Antibody variants against a Pseudomonas acyl carrier protein

Target, the acyl carrier protein: MRSRLYIAFQLQWILASFLEQSLHRIQPNVTLDELGADSFDVVELQAIVEETFSISIPRQIRTYTTFADLVELVCSLLPPR

Starting antibody Fv: VH: QVQLQQSGADLVRPGASVKLSCTASGFKSTISFIHWVKQRPEQGLEWIGRILPFIGLAKYAPKFQDKATLTADTSSNTAYLQLSSLTSEDTAVYYCGRSTKGSSWGQGTTLTVSS VL: DIVMTQSQKLMSTSVGDRVSITCKASQIIYNRLAWYQQKPGQSPKPLIYLASTRYTGVPDRFTGSGSGTDFTLTINNVQSDDLADYFCLQIVSTPQTFGAGTKLELK

Modelled complex:
């Protein structure tokens, strides 16, 4: 089982790299659009996350999705150990 | 400002294999998909597949599953499209593209398969 | 696979005209549609994403509309530089699929 902290770190790195932001900008309450993502970016970001974690996200993530929301979503879709 | 530079035109015989390249210049985001698209003369565009170079995992359209192999070398920022068992149906222009803000496409590589 | 249908293969127009190019998806794709322009000998150039949002640098005379299955690219005040092929693309599912294209030519 990957820990929640490890998943959060991986997601933080993905967001920072994809959206060209400093890691420190990726705080729990920040929304994807506050990080510079538009609606097109969130479609590609969702696909990147799905392939990175080998998961299928059942609903489209939104520009107003927060970093914390994304961590919780990915954690909920990963199998327990 | 990522720019994609593709390998030059190639003329090959039927039955051979070819490896086309797509090199990113500029410094940004190794965490984007690289997509490959085929365009035949007077035909539409066909999506071949995509690769996420950081992980090396590729996804293909079903019709290209046994024709195309996508790979990447992150140390050289280069993605590759290998086409096998070439026939005249593989004669086309091949594009690579990144899906980022400001979406960019390479200039295309013309492949001619001729006896 | 989602089939994208551009029923108009060729459209003749004059400079200054308003033209509308249609694209229909075989199933709901929401607003996950892009429009591309391609001139002879060139790679495709992005125009519109998410059905209606222009890429940076695309003139205001290009507008996109529609959602669900029926989409339209409208070119107001057509310029000679707009004579090209126009393609729609759905990005909601893999394989991503293009329309067959609409060629815009000068009458």
């Amino acid at each position: 089982m990957r820990s929640r902290l490890y998943i959060a770190f991986q997601l933080q790195w993905i967001l920072a790299s994809f959206l060209e932001q400093s890691l420190h900008r990726i705080q729990p309450n920040v929304t994807l659009d506050e990080l510079g993502a538009d609606s097109f970016d969130v479609v590609e970001l969702q696909a990147i996350v799905e392939e990175t974690f080998s998961i299928s996200i059942p609903r489209q993530i939104r520009t107003y999705t927060t970093f914390a929301d994304l961590v919780e979503l990915v954690c909920s879709l990963l199998p327990p150990r | 400002q990522v720019q994609l530079q593709q390998s030059g035109a190639d003329l090959v015989r039927p039955g051979a294999s070819v490896k086309l390249s797509c090199t990113a210049s500029g410094f940004k985001s190794t965490i984007s998909f690289i997509h490959w698209v085929k365009q035949r003369p007077e035909q539409g565009l066909e999506w071949i597949g995509r690769i996420l170079p950081f992980i090396g995992l590729a996804k293909y359209a079903p019709k290209f599953q046994d024709k195309a192999t996508l790979t990447a070398d992150t140390s050289s920022n280069t993605a590759y499209l290998q086409l096998s068992s070439l026939t005249s149906e593989d004669t086309a222009v091949y594009y690579c593209g990144r899906s980022t803000k400001g979406s960019s496409w390479g200039q295309g590589t013309t492949l001619t398969v001729s006896s | 696979d989602i089939v994208m249908t551009q029923s108009q293969k060729l459209m003749s127009t004059s400079v200054g005209d308003r033209v509308s190019i249609t694209c229909k998806a075989s199933q709901i794709i929401y607003n996950r549609l892009a429009w591309y322009q391609q001139k002879p000998g060139q790679s495709p150039k992005p125009l519109i994403y998410l059905a209606s949002t222009r890429y940076t640098g695309v003139p205001d005379r290009f507008t996109g509309s529609g959602s669900g299955t029926d989409f339209t690219l409208t070119i107001n005040n057509v310029q000679s530089d707009d004579l090209a092929d126009y393609f729609c693309l759905q990005i909601v599912s893999t394989p991503q699929t293009f329309g067959a294209g609409t060629k815009l030519e000068l009458k």

The site combines a helical surface, with nonpolar W13, I14, F18, F40, V43 and I48 beside acidic D41, E44 and E51, and a loop bearing D38. Antibody residues are prefixed H: (heavy) or L: (light) and numbered sequentially along each chain; target residues have no prefix. Every structure and effect on binding here comes from computation, not experiment. Each variant is made from and compared with the working design, the best so far.

1. Problem: In CDR-H1, H:S32 grazes F18, E44 and I48. What does H:S32->L do? Solution: It is predicted to impair binding and is dropped. The variant cannot be placed reliably on the target, so the cause is unclear.

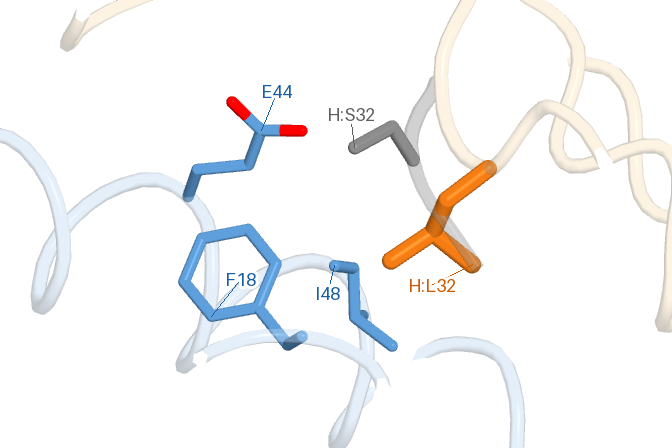
H:S32->L overlaid on the earlier pose near F18, E44 and I48, with the old side chain gray, the new orange and target residues blue. These views use one predicted model apiece and draw its polar contacts as dashes; the description keeps to bonds found in a majority of the models.

2. Problem: H:F33 in CDR-H1 rests against E44, A47, I48 and E51, its backbone hydrogen-bonding to E44. H:K101 in CDR-H3 forms a salt bridge with D41. How does H:F33->K + H:K101->Y fare? Solution: The pair is predicted to impair binding severely and is dropped. No dependable pose emerges. Losing the broad aromatic contact, the charge pair or both could be responsible.

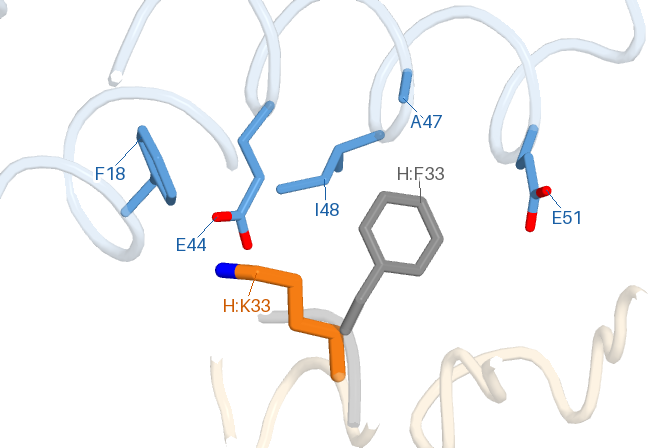
H:F33->K overlaid on the earlier pose near E44, A47, I48 and E51.

3. Problem: H:K101 pairs with D41, while framework residue L:Y49 touches F40 and hydrogen-bonds to D38. What follows from H:K101->R + L:Y49->V? Solution: Predicted binding hardly changes, and the working design stays. Arginine trades the salt bridge for a hydrogen bond to the L19 backbone, valine keeps only the F40 contact, and H:I31 leaves I14. Retaining a positive charge near this acidic surface may cushion the losses.

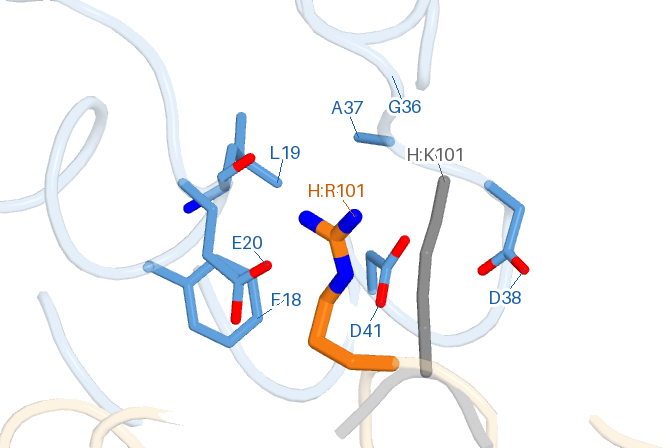
H:K101->R with L19, D38 and D41.

4. Problem: In CDR-H2, H:L52 lies against I48 and H:L57 brushes E51. What is the effect of H:L52->F + H:L57->F? Solution: These substitutions are predicted to impair binding greatly and are discarded. The pose becomes uncertain. The larger rings may crowd the helix, though neither can be singled out here.

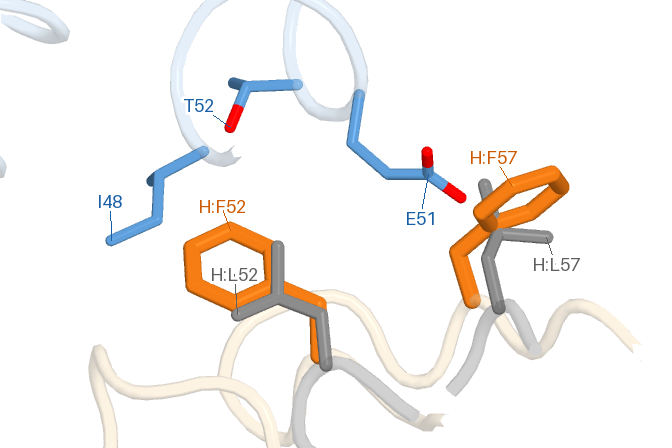
H:L52->F + H:L57->F with I48, E51 and T52.

5. Problem: H:I31 in CDR-H1 covers W13, I14, S17 and F18, and H:K59 in CDR-H2 just reaches E51. What about H:I31->T + H:K59->R? Solution: Predicted binding is about level, so neither is kept. Threonine retains only S17, while arginine forms a salt bridge with E51. The new charge pair may offset the lost nonpolar contact.

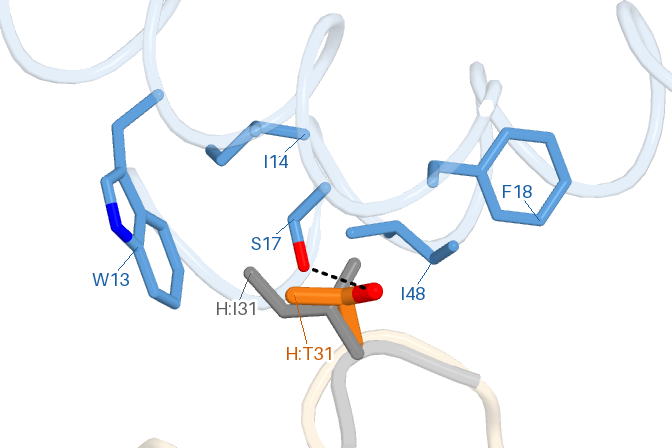
H:I31->T with W13, I14, S17 and F18.

6. Problem: In CDR-L2, L:L50 sits against S39 and F40, and L:Y55 skims F40. How does L:L50->R + L:Y55->T turn out? Solution: The variant is predicted to impair binding and is set aside. Its placement is unreliable, but both substitutions plausibly remove nonpolar surface from around the F40 ring.

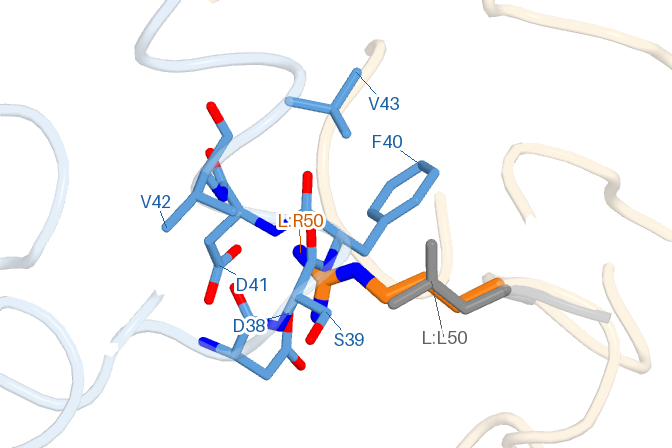
L:L50->R overlaid on the earlier pose near D38, S39 and F40.

7. Problem: H:S99 in CDR-H3 hydrogen-bonds to E44. What happens with H:S99->L? Solution: It is predicted to improve binding and enters the working design. Leucine gives up the hydrogen bond and only grazes F40, but neighboring H:T100 now meets E44. The benefit may come from how the loop settles, since leucine itself adds little contact.

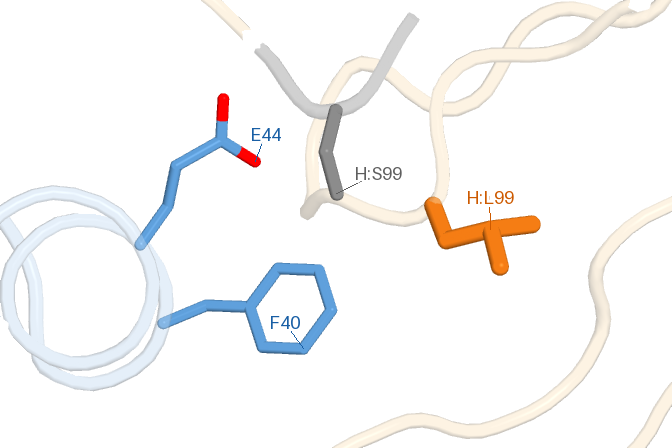
H:S99->L with F40 and E44.

8. Problem: H:T100 in CDR-H3 lies against F40 and E44. What does H:T100->E do? Solution: The substitution is predicted to impair binding and is not retained. The glutamate sits close to E44, and the like charges probably repel. H:R98 gains a salt bridge with E44, but H:F33 loses its hold on that residue, backbone hydrogen bond included, and H:I31 leaves I48.

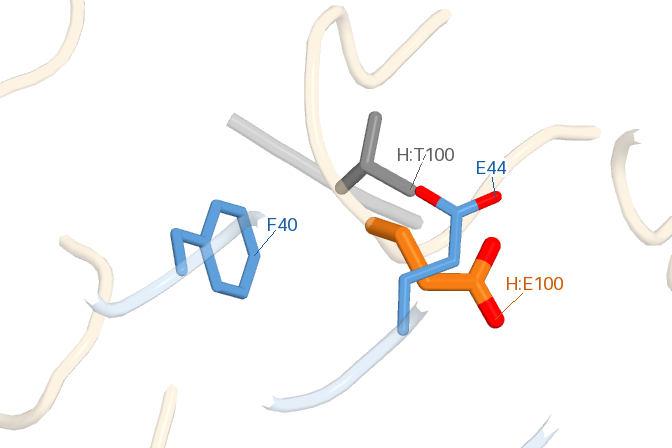
H:T100->E with F40 and E44.

9. Problem: H:L52 contacts I48. How does H:L52->F fare alone? Solution: It is predicted to impair binding, so leucine stays. Phenylalanine still reaches I48, but H:I31 loses W13, I14 and I48. The bulkier ring may push the neighboring loop away from its nonpolar patch.

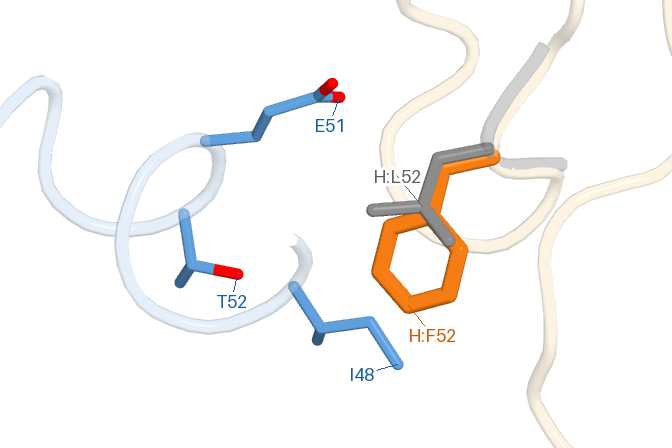
H:L52->F with I48, E51 and T52.

10. Problem: H:T100 touches F40 and E44, and L:I91 in CDR-L3 leans on F40. What comes of H:T100->L + L:I91->Y? Solution: Together they are predicted to impair binding, and both are dropped. Leucine only brushes V43 and E44, tyrosine only brushes V43, and H:K101 loses contact with D38. Both larger residues give up F40, suggesting a poorer fit around that ring.

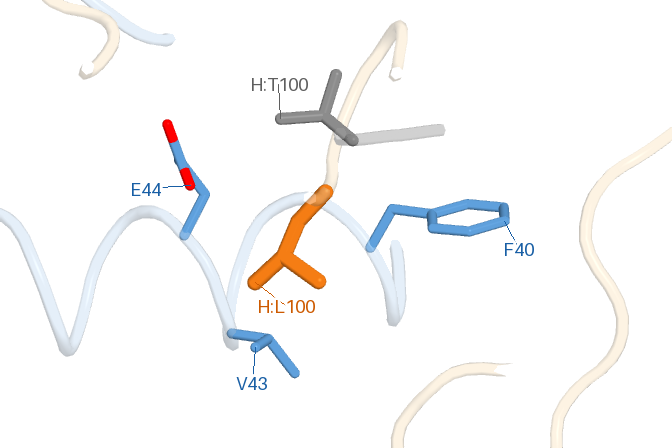
H:T100->L with F40, V43 and E44.

11. Problem: H:I31 now touches W13, I14, S17, F18 and I48, while H:F54 in CDR-H2 rests on W13. What is the effect of H:I31->V + H:F54->Y? Solution: This pair is predicted to improve binding and is carried forward. Valine keeps W13, S17 and I48. Tyrosine keeps W13 and adds a hydrogen bond to T52, and H:S32 gains one to E44. Adding polar bonds while preserving nonpolar cover may explain the gain, though neither substitution is tested alone.

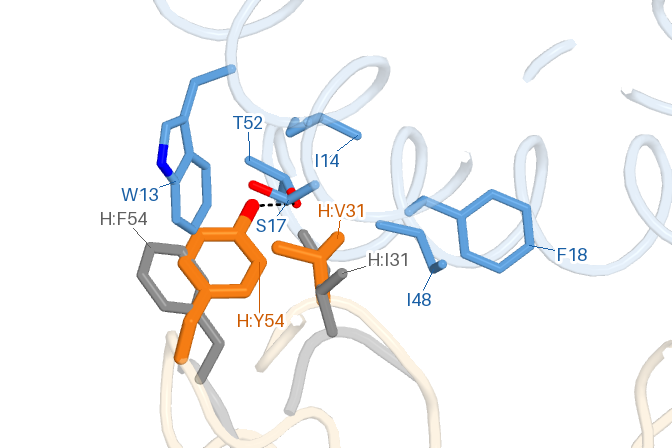
H:I31->V + H:F54->Y with W13, S17, I48 and T52.

12. Problem: At this stage H:L57 lies against E51 and L:Y49 against F40. What follows from H:L57->Y + L:Y49->H? Solution: Binding is predicted to stay much the same, and the working design stands. Each new ring keeps its predecessor's partner, while H:S32 loses its bond to E44. Both positions seem to have some latitude.

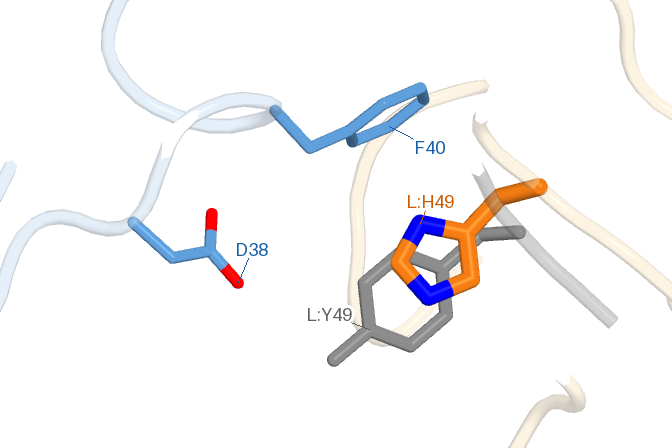
L:Y49->H with D38 and F40.

13. Problem: H:S32 hydrogen-bonds to E44, and H:R50 in CDR-H2 forms a salt bridge with E51. How does H:S32->A + H:R50->D turn out? Solution: The variant is predicted to impair binding and is discarded. Alanine scarcely reaches E44, and aspartate makes no lasting target contact. Reversing a charge beside E51 is a plausible cause, but the lost hydrogen bond may also contribute.

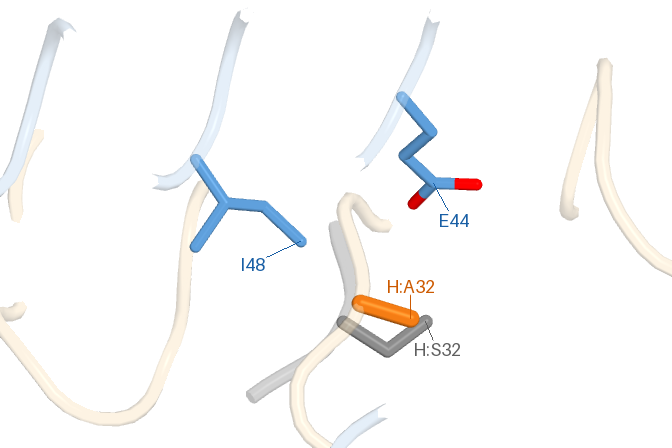
H:S32->A with E44 and I48.

14. Problem: H:L52 still sits against I48. What does H:L52->P do? Solution: Proline is predicted to impair binding sharply and is not kept. It has no stable contact with the target, H:Y54 loses its bond to T52, and L:L50 leaves S39. Its short, rigid ring may distort CDR-H2. Taken with the phenylalanine result, this suggests that leucine's particular shape matters.

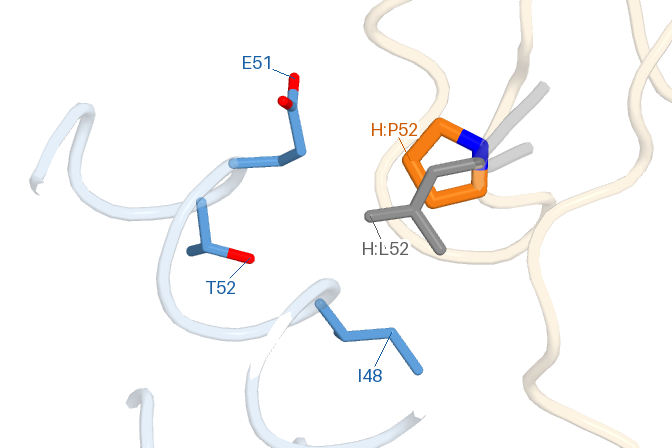
H:L52->P with I48, E51 and T52.

15. Problem: L:Y55 makes only glancing contact with F40. What about L:Y55->K? Solution: No real change in binding is predicted, so tyrosine remains. Lysine finds no consistent partner, suggesting that this position is peripheral. That also hints that L:L50->R was the costlier substitution in variant 6, although threonine here is never tested alone.

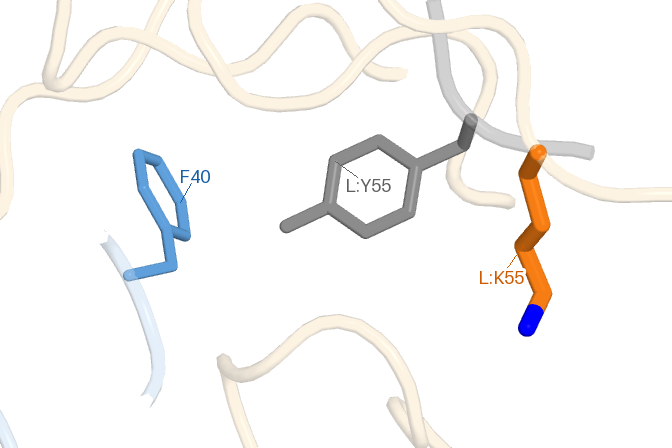
L:Y55->K with F40.

16. Problem: H:S32 hydrogen-bonds to E44, and L:R32 in CDR-L1 touches V43. What comes of H:S32->Y + L:R32->K? Solution: The pair is predicted to improve binding and joins the working design. Tyrosine loses the hydrogen bond and only skims E44 and I48, while lysine keeps V43. These contacts do not explain the gain, and neither substitution can be credited alone. Size by itself now seems an unlikely reason for the leucine result in variant 1.

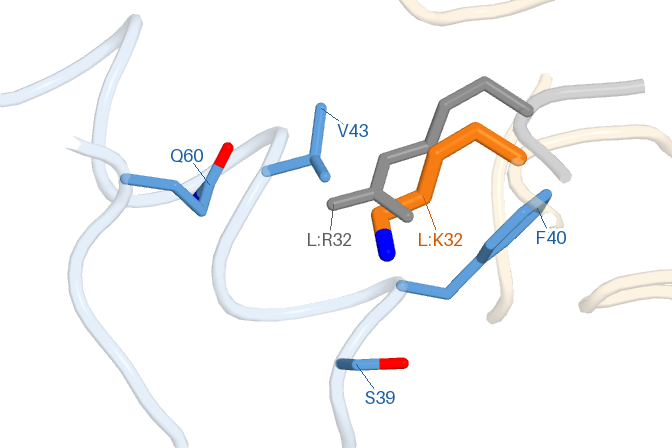
L:R32->K with F40, V43 and Q60.

17. Problem: H:K101 now forms salt bridges with D38 and D41, hydrogen-bonds to the G36 backbone and touches F40. How does H:K101->Y fare alone? Solution: It is predicted to impair binding heavily, and lysine stays. Tyrosine lies against F18, F40 and D41 but loses the salt bridges and the hydrogen bond. Since arginine was tolerated in variant 3, positive charge is probably what this position needs.

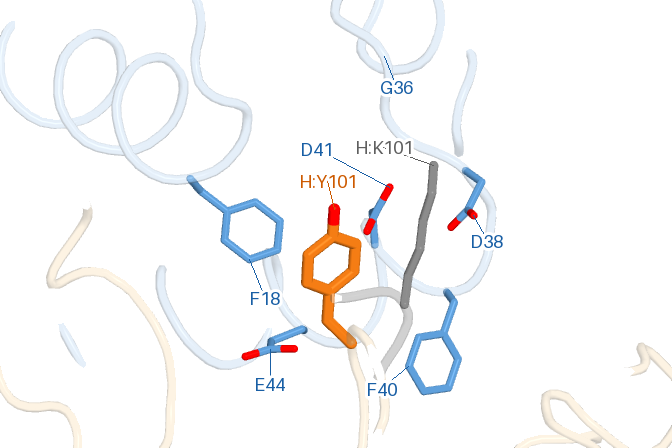
H:K101->Y with G36, D38, F40 and D41.

18. Problem: H:G102 and H:S103 in CDR-H3 have no persistent target contacts. What is the effect of H:G102->R + H:S103->G? Solution: Predicted binding is essentially unchanged, and neither is adopted. Arginine bonds to the G36 backbone and pairs with D41, glycine stays clear of the target, and H:S29 loses S17. The extra charge may be redundant, since H:K101 already serves those partners in the working design.

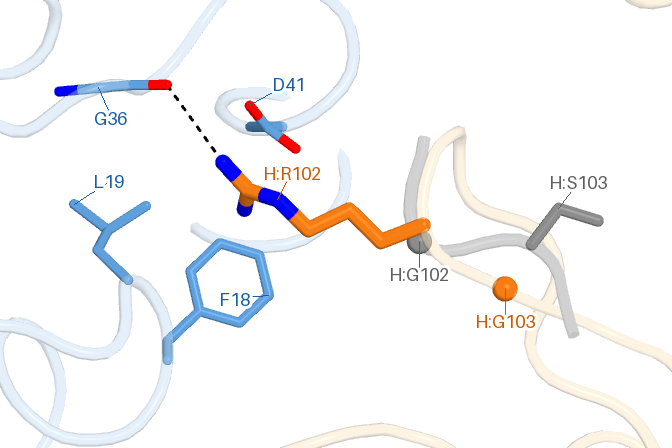
H:G102->R + H:S103->G with G36 and D41.

The best design overall is variant 16, which carries H:I31->V + H:S32->Y + H:F54->Y + H:S99->L + L:R32->K. It is predicted to bind far better than the start, with moderate confidence in the modelled interface.

Final sequence: VH: QVQLQQSGADLVRPGASVKLSCTASGFKSTVYFIHWVKQRPEQGLEWIGRILPYIGLAKYAPKFQDKATLTADTSSNTAYLQLSSLTSEDTAVYYCGRLTKGSSWGQGTTLTVSS VL: DIVMTQSQKLMSTSVGDRVSITCKASQIIYNKLAWYQQKPGQSPKPLIYLASTRYTGVPDRFTGSGSGTDFTLTINNVQSDDLADYFCLQIVSTPQTFGAGTKLELK

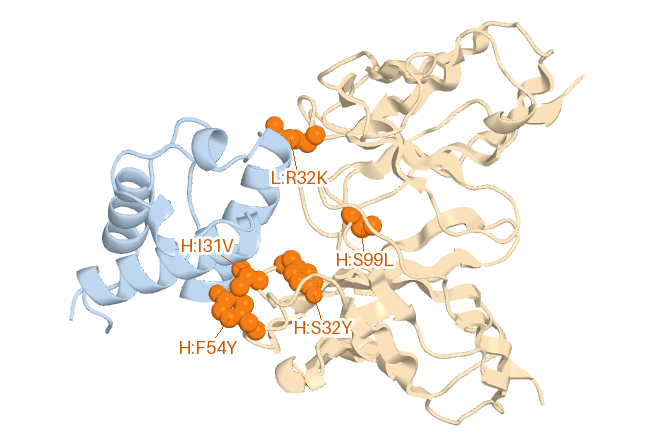
The final complex, with the target pale blue, the antibody pale orange and side chains that differ from the start as orange spheres.

For this target, the predictions favor positive charges facing the acidic residues: H:K101 at D38 and D41, H:R50 and H:K59 at E51, and H:R98 at E44, where H:T100 adds a hydrogen bond. Between them, they favor well-fitted nonpolar side chains: H:V31 at W13 and I48, H:F33 along E44 to E51, H:L52 at I48, and L:L50 and L:I91 around F40. Tyrosine at H:54 can both cover W13 and bond to T52, and leucine is preferred to serine at H:99.

The predictions argue against an acid at H:100, tyrosine in place of the charge at H:101, and phenylalanine or proline at H:52. Evidence against reversing the charge at H:50 or introducing one at H:33 or L:50 is weaker, as it comes from paired substitutions. An added salt bridge does not by itself ensure better predicted binding.